# Covering an aromatic patch on molybdopterin synthase

How does a small protein cover a surface where tryptophan and proline rings lie beside a histidine and a glutamate? The rings offer greasy area to bury, while their polar neighbors need partners or access to water. That was the problem posed by this site on the catalytic subunit of molybdopterin synthase from Actinomycetota.

The target: MSAVKRAAVVDEPLDAASHSALVEGPGLGAVVTFCGVVRNHDQDRHVVRLDYEAHPTAETVLRRLVEDCLTRHPADAVAVSHRYGSLTVGDPAFVVAVSSAHRREAFDCAEAIVEVVKTELPMWKHQTFGDGTSEWVASA

The starting binder, 63 residues long: VPEKDRYTNEDLEELNRAEIEAKRLRGEAEDSGASPEEVARLERRYLAAADAMLYALIVFRRQ

Backbone model:
Amino acid sequence: MSAVKRAAVVDEPLDAASHSALVEGPGLGAVVTFCGVVRNHDQDRHVVRLDYEAHPTAETVLRRLVEDCLTRHPADAVAVSHRYGSLTVGDPAFVVAVSSAHRREAFDCAEAIVEVVKTELPMWKHQTFGDGTSEWVASA
Amino acid sequence: VPEKDRYTNEDLEELNRAEIEAKRLRGEAEDSGASPEEVARLERRYLAAADAMLYALIVFRRQ
């Protein structure tokens, strides 16, 4: 059985609780869940909308990145999703859930996944601010 | 499309419009039952446009 219960890049709302549920199980005493949400400010500017685009290979890349992380930071189960499309303040953009018998393994794996996705997942975003200006950001 | 050493915001907007249009054309061809050859051609164009946008953003971030 694969430790990877979900690795998806989707245009639909994400739910952190559903990711935690995917990785739960008997004997797994630790579940770590990270939720990256759209904030109302970036660099002291008021963000009103964030439009994510994903390279067509993004989901395949996500699965590979997660598998590589598990090789270096073993854990029992992982569920990961990144949303694309138009997001507003408070929308979850990125969810990672990791489970293991003990908390250290879950924390280490979750942190590794969050960091590698931020730097290597081929996604980009266009932020729109309250004054109507916008900018491009080359990262998940 | 040739890779550049520097990109402006206008360059990124043009690349993004091209990527969005390529994606749209690929989707329309699939929906209308275009030949497998035409769908594959449009898919290659979309992938190339997405690659170009990603490359430009990486360079833009570094400059």

The binder faced the site with two helices. The first lay by the target's Trp136 and Glu53, while the second ran across Pro56, His55, Pro122, Trp124, Trp136 and Ala138. All structures and binding outcomes here were computed, and none was measured in a laboratory.

Each candidate was made from the baseline, the best design up to that point. Substitutions always refer to the binder.

## 1. Met53Asp

The binder's Met53, in the second helix, rested against the target's Trp124 and Trp136. The predicted verdict on Met53Asp was a large setback.

No reliable pose emerged. Aspartate is short and charged, so it probably could not replace methionine's flexible, greasy surface against the rings.

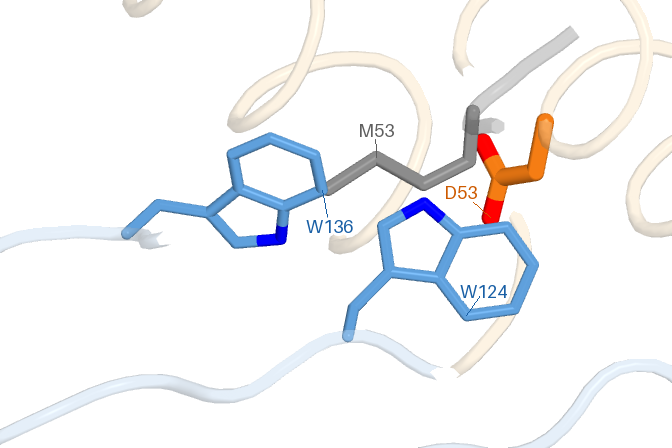
Met53Asp beside the target's Trp124 and Trp136, with the old side chain gray, the new one orange and target residues blue. Here and below, any dashes link polar atoms that lie close in one sampled model; the text follows the consensus of the predictions, so the two can differ.

## 2. Asn16His/Glu19Pro/Lys23Arg/Leu54Glu

In the first helix, Asn16 touched the target's Trp136, Glu19 sat near its Glu53, and Lys23 grazed Glu53 and Tyr84. In the second, Leu54 covered the target's Pro122 and Trp124. Against the baseline, this candidate likely lost heavily on binding.

The binder could not be placed with confidence. Proline can disrupt a helix and glutamate is costly to bury, but neither could be blamed alone.

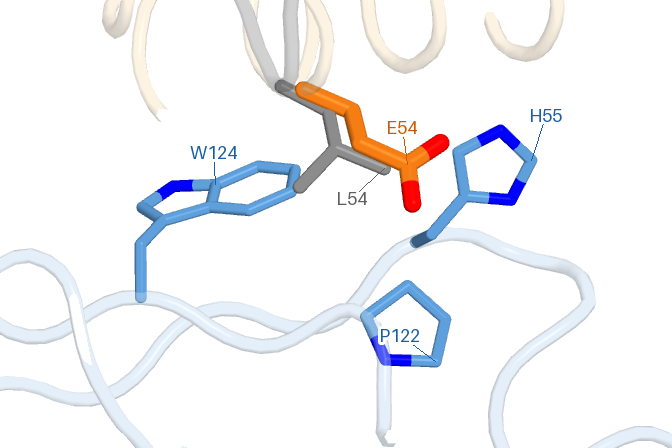
Leu54Glu with the target's His55, Pro122 and Trp124.

## 3. Glu13Leu/Ala50Ser

The binder's Glu13 brushed the target's Trp136, and Ala50 sat against its His55 and Pro56. Relative to the baseline, the pair made a much poorer predicted binder.

Again the pose was uncertain. A hydroxyl may have been unwelcome in the close quarters of position 50, though Glu13Leu could also have contributed.

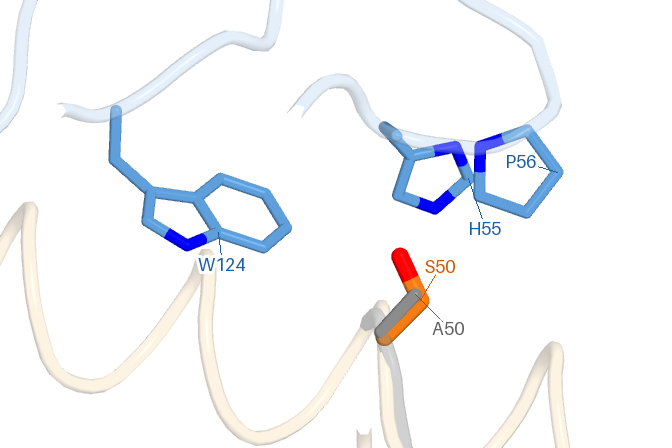
Ala50Ser, laid onto the earlier design's pose, with the target's His55, Pro56 and Trp124.

## 4. Glu19Phe

The binder's Glu19 held its negative charge near the target's Glu53. With phenylalanine there, predicted binding went up sharply, and this became the baseline.

The new ring lay against the target's Glu53 and Trp124. Nearby, the binder's Asn16 gained a hydrogen bond to Trp124, Ile20 met Glu53, and Leu54 reached His55. One substitution had plausibly both removed a repulsion and supplied a packing surface.

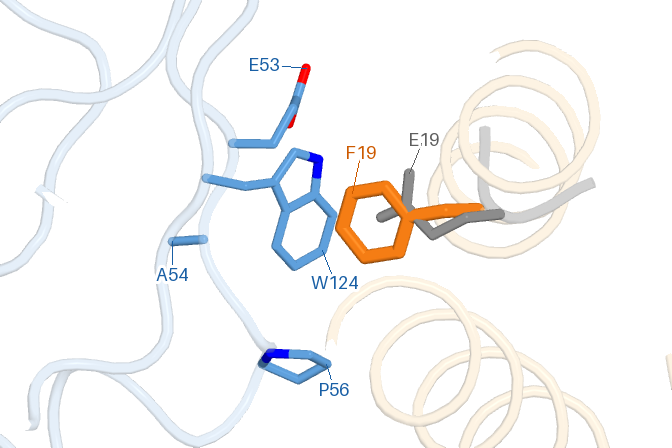
Glu19Phe among the target's Glu53, Ala54, Pro56 and Trp124.

## 5. Arg17Glu/Ser32Arg/Tyr46Trp/Ala52Leu

Of these binder residues, only Tyr46 steadily touched the target, at Pro56. According to the structural model, the set increased binding, and all four substitutions were carried forward.

Trp46 kept the Pro56 contact, the other three stayed off the interface, and the binder's Ala50 now also met the target's Trp124. Proline packs well on broad aromatic faces, making tryptophan a plausible contributor, though it was not isolated.

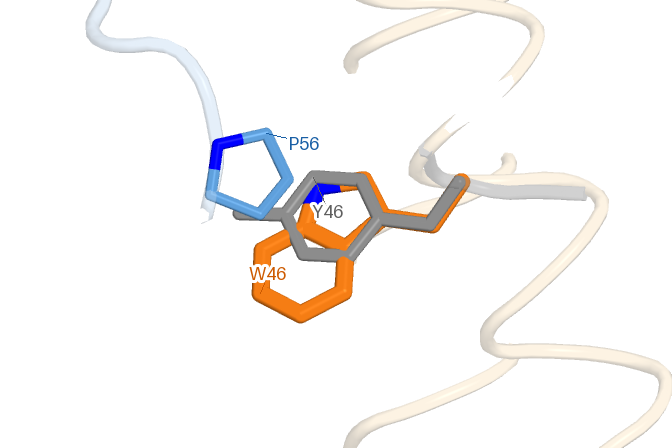
Tyr46Trp against the target's Pro56.

## 6. Arg6His/Trp46Phe

The binder's Arg6 lay in a loop without lasting target contact, while Trp46 leaned on the target's Pro56. The binder with both substitutions underperformed the baseline in the prediction.

Phe46 still reached Pro56, but the binder's Ala50 lost the target's Trp124. Together with the earlier tyrosine, this suggested a preference for the larger ring, although His6 might have mattered too.

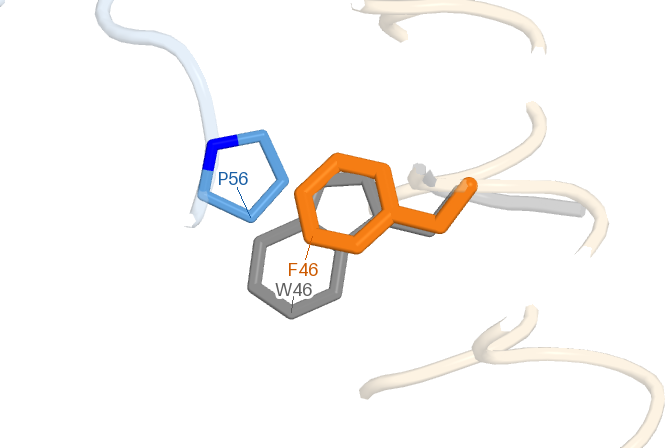
Trp46Phe against the target's Pro56.

## 7. Arg61Trp

Near the end of the second helix, Arg61 only grazed the target's Ala138. In modelled binding, Arg61Trp amounted to a neutral change, so arginine stayed.

The tryptophan lay against the target's Glu135 and Trp136 and hydrogen-bonded to the Trp136 backbone, while the binder's Ile20 lost Glu53. Gains and losses may have cancelled, or contacts at this edge may have been worth little.

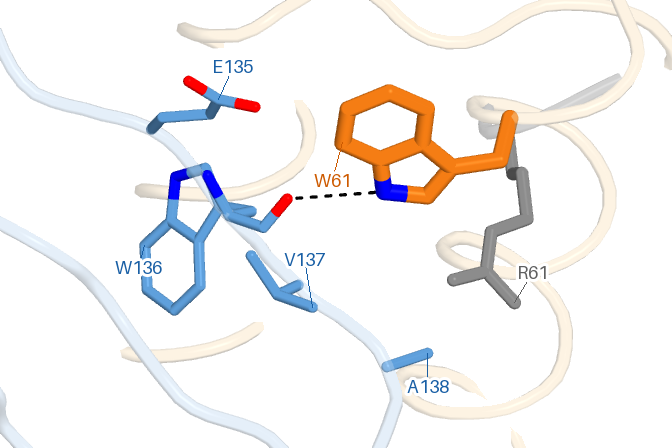
Arg61Trp alongside the target's Glu135, Trp136, Val137 and Ala138.

## 8. Asn9Glu/Asn16Ser/Phe19Thr/Leu57Gln

The binder's Asn9 skimmed the target's Trp136, and Asn16 touched that ring while hydrogen-bonding to Trp124. Phe19 covered the target's Glu53 and Trp124, and Leu57 spanned Trp124, Trp136 and Ala138. This candidate likely fell far behind the baseline on binding.

Glu9 and Gln57 kept the old neighbors, but Ser16 lacked the hydrogen bond, Thr19 missed the target's Glu53, and Ala50 lost Trp124. Less nonpolar cover over the tryptophans was one probable cost.

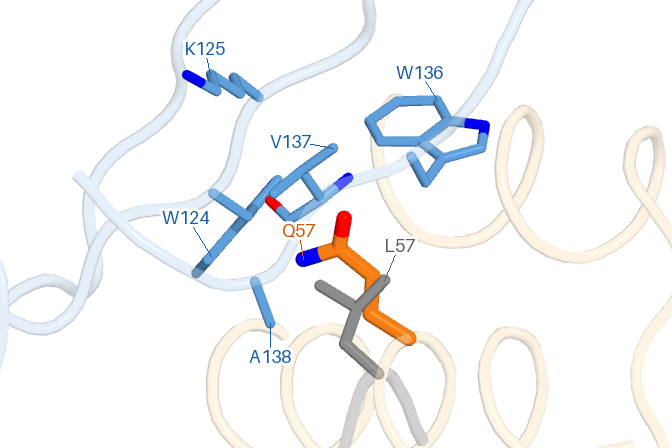
Leu57Gln with the target's Trp124, Trp136 and Ala138.

## 9. Glu13Ser/Asn16His/Phe19Leu/Leu47Val

The binder's Glu13 now rested on the target's Trp136. Asn16 and Phe19 shared Trp124, also touching Trp136 and Glu53 respectively, and Leu47 met Pro56. The substitutions made a poorer predicted binder than the baseline.

Ser13 hydrogen-bonded to the target's Trp136, and Leu19 and Val47 kept their partners. However, His16 lacked the bond to Trp124, Ile20 lost Glu53, and Ala50 lost Trp124. The fit seemed to have loosened, with no single cause identifiable.

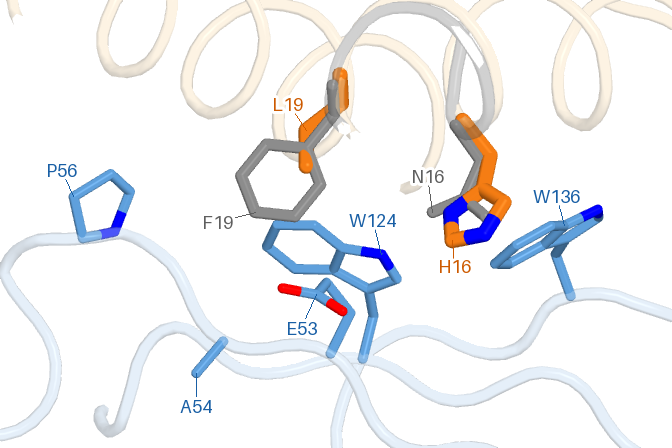
Phe19Leu and Asn16His near the target's Glu53, Pro56, Trp124 and Trp136.

## 10. Asn16Leu/Leu47His

The binder's Asn16 linked the target's Trp124 and Trp136, while Leu47 lay on its Pro56. With these substitutions applied, predicted binding dropped steeply.

Leu16 still touched Trp136 and His47 still touched Pro56, but the binder's Ile20 and Ala50 lost Glu53 and Trp124 respectively. Leucine's side chain cannot hydrogen-bond to the target's Trp124, which may have explained part of the decline.

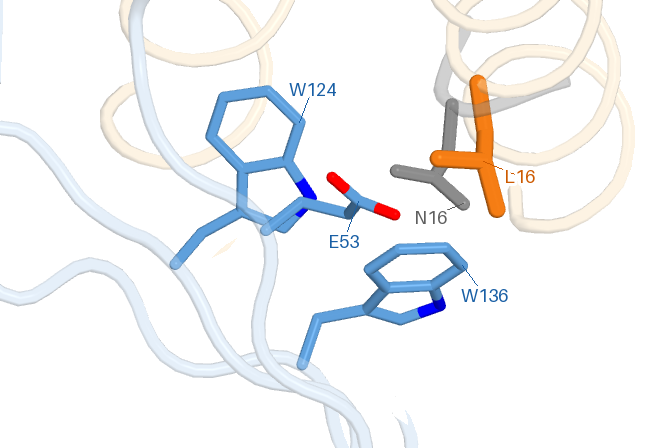
Asn16Leu with the target's Glu53, Trp124 and Trp136.

## 11. Ile20Arg/Leu47Thr

The binder's Ile20 sat against the target's Glu53, and Leu47 against its Pro56. The model indicated that this pair strengthened binding, and it became the baseline.

Arg20 formed a salt bridge with the target's Glu53, while the binder's Lys23 gave up its own. Thr47 only brushed the target's His55 and Pro56, and Ala50 left Pro56. The new charge pairing was an appealing explanation, but threonine's share could not be separated.

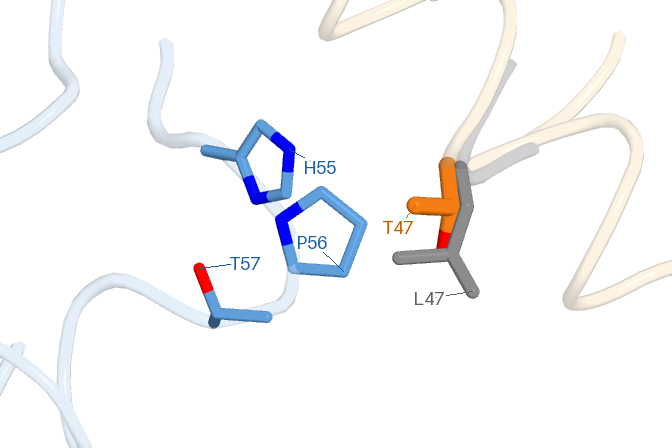
Leu47Thr near the target's His55, Pro56 and Thr57.

## 12. Asn16Glu

The binder's Asn16 still hydrogen-bonded to the target's Trp124 and leaned on Trp136. The binder with glutamate there was predicted to bind less well than the baseline.

Yet Glu16 hydrogen-bonded to both tryptophans, and Lys23 regained its salt bridge with the target's Glu53. These contacts did not explain the loss. Perhaps stripping water from a carboxylate cost more than the bonds repaid.

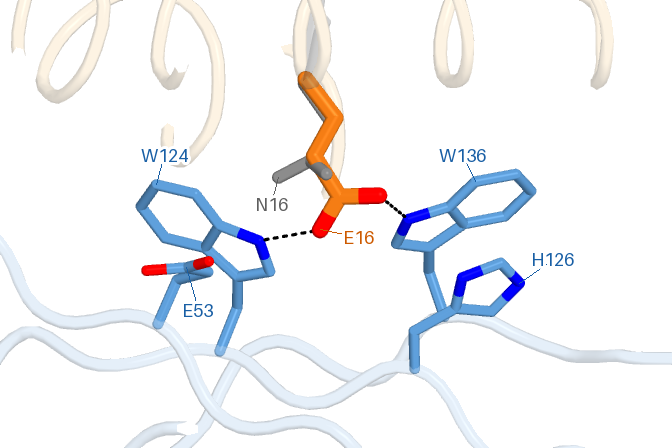
Asn16Glu among the target's Glu53, Trp124, His126 and Trp136.

## 13. Asn9Tyr/Asn16Asp/Phe19Gln/Leu54Glu

The binder's Asn9 grazed the target's Trp136, and Asn16 engaged both tryptophans. Phe19 lay on the target's Glu53 and Trp124, and Leu54 covered His55, Pro122 and Trp124. The computed result was a major setback.

Tyr9 packed against the target's Trp136 and hydrogen-bonded to His126 and Ser134, while Asp16 kept the old contacts. But Gln19 lost Glu53, Glu54 lost His55, and the binder's Glu13 and Ala50 left the tryptophans. New charges around the target's Trp124 and the missing phenyl ring probably outweighed any peripheral gains.

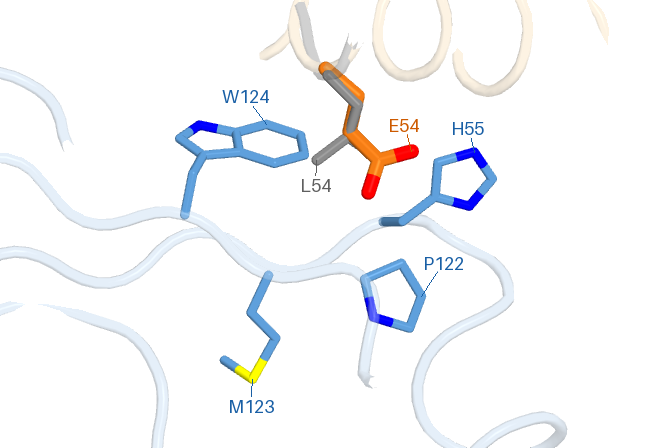
Leu54Glu with the target's His55, Pro122, Met123 and Trp124.

## 14. Asn9Asp/Leu12Ala/Arg20Asp/Leu57Ile

The binder's Asn9 skimmed the target's Trp136, and Leu12 pressed on it. Arg20 paired with the target's Glu53, and Leu57 spanned Trp124, Trp136 and Ala138. Against the baseline, this set likely lost by a wide margin.

Asp9 remained marginal, Ala12 still touched Trp136, and Ile57 added the target's Val137. Asp20, however, faced the like-charged Glu53, although Lys23 bridged to it again. Repulsion was a reasonable suspect, as was the smaller side chain at position 12.

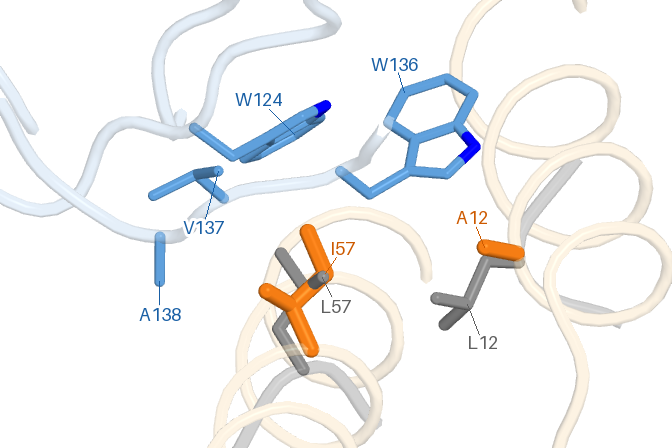
Leu57Ile and Leu12Ala with the target's Trp124, Trp136, Val137 and Ala138.

## 15. Ala50Val

The binder's Ala50 nestled against the target's His55 and Trp124. Valine there made a far poorer predicted binder.

No trustworthy pose remained. Since valine is also nonpolar, the likely trouble was shape: a branched side chain where there seemed to be room only for a methyl group.

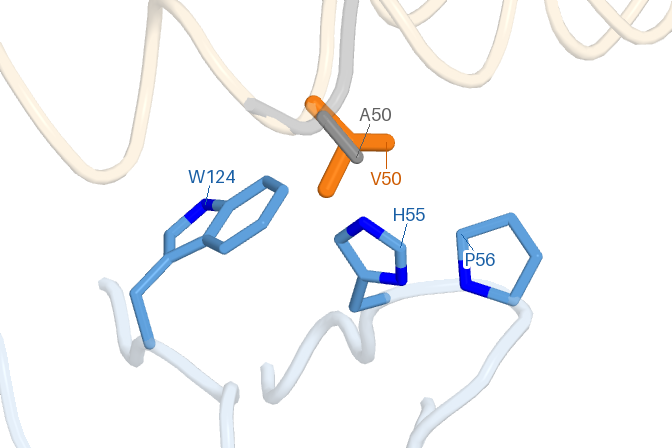
Ala50Val with the target's His55, Pro56 and Trp124.

## 16. Glu13Trp/Arg20Ala/Ala50Arg/Arg61Met

The binder's Glu13 touched the target's Trp136, Arg20 paired with Glu53, Ala50 met His55 and Trp124, and Arg61 brushed Ala138. With all four replaced, expected binding fell drastically.

The model found no convincing arrangement. Crowding at position 50 would fit the serine and valine candidates, though removing the Arg20 charge and the other substitutions could have contributed.

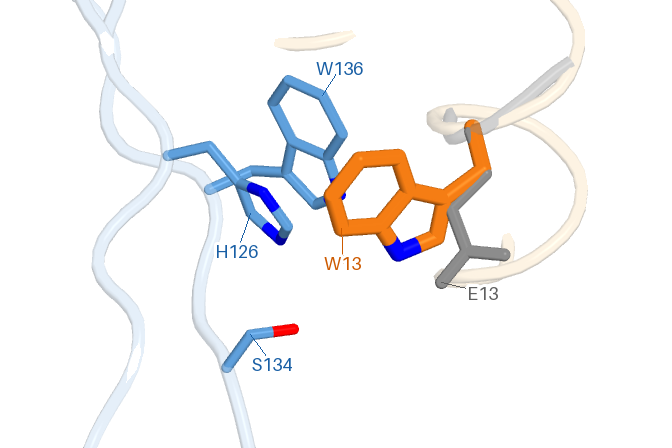
Glu13Trp, laid onto the earlier design's pose, with the target's His126, Ser134 and Trp136.

## What the target wants

The best design was candidate 11, carrying Arg17Glu/Glu19Phe/Ile20Arg/Ser32Arg/Tyr46Trp/Leu47Thr/Ala52Leu. Its modelled interface was confident, and its predicted binding was far better than at the start.

The final sequence: VPEKDRYTNEDLEELNEAFREAKRLRGEAEDRGASPEEVARLERRWTAAADLMLYALIVFRRQ

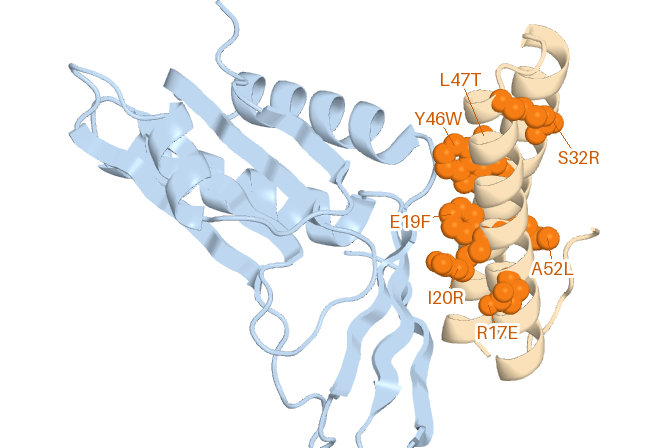
The whole final complex, with the target pale blue, the binder pale orange and side chains that differ from the start as orange spheres.

The predictions favored nonpolar cover for the target's Trp124 and Trp136, supplied by the binder's Leu12, Phe19, Met53, Leu54 and Leu57. Single substitutions supported Phe19 and Met53, along with a tiny alanine at binder position 50 and a neutral, hydrogen-bonding asparagine at 16. Evidence for the leucines came only from combined changes.

Around that core, the predictions favored a positive binder residue at 20 facing the target's Glu53 and a broad aromatic at 46 over its Pro56, though neither was isolated. The binder's Asp51 hydrogen-bonded to the target's His55 but was never varied.

What they argued against was acid near the target's Glu53, charge buried against its tryptophans, and anything larger than alanine at binder position 50. Extra contacts alone did not raise predicted binding when the chemistry or location was unsuited to them.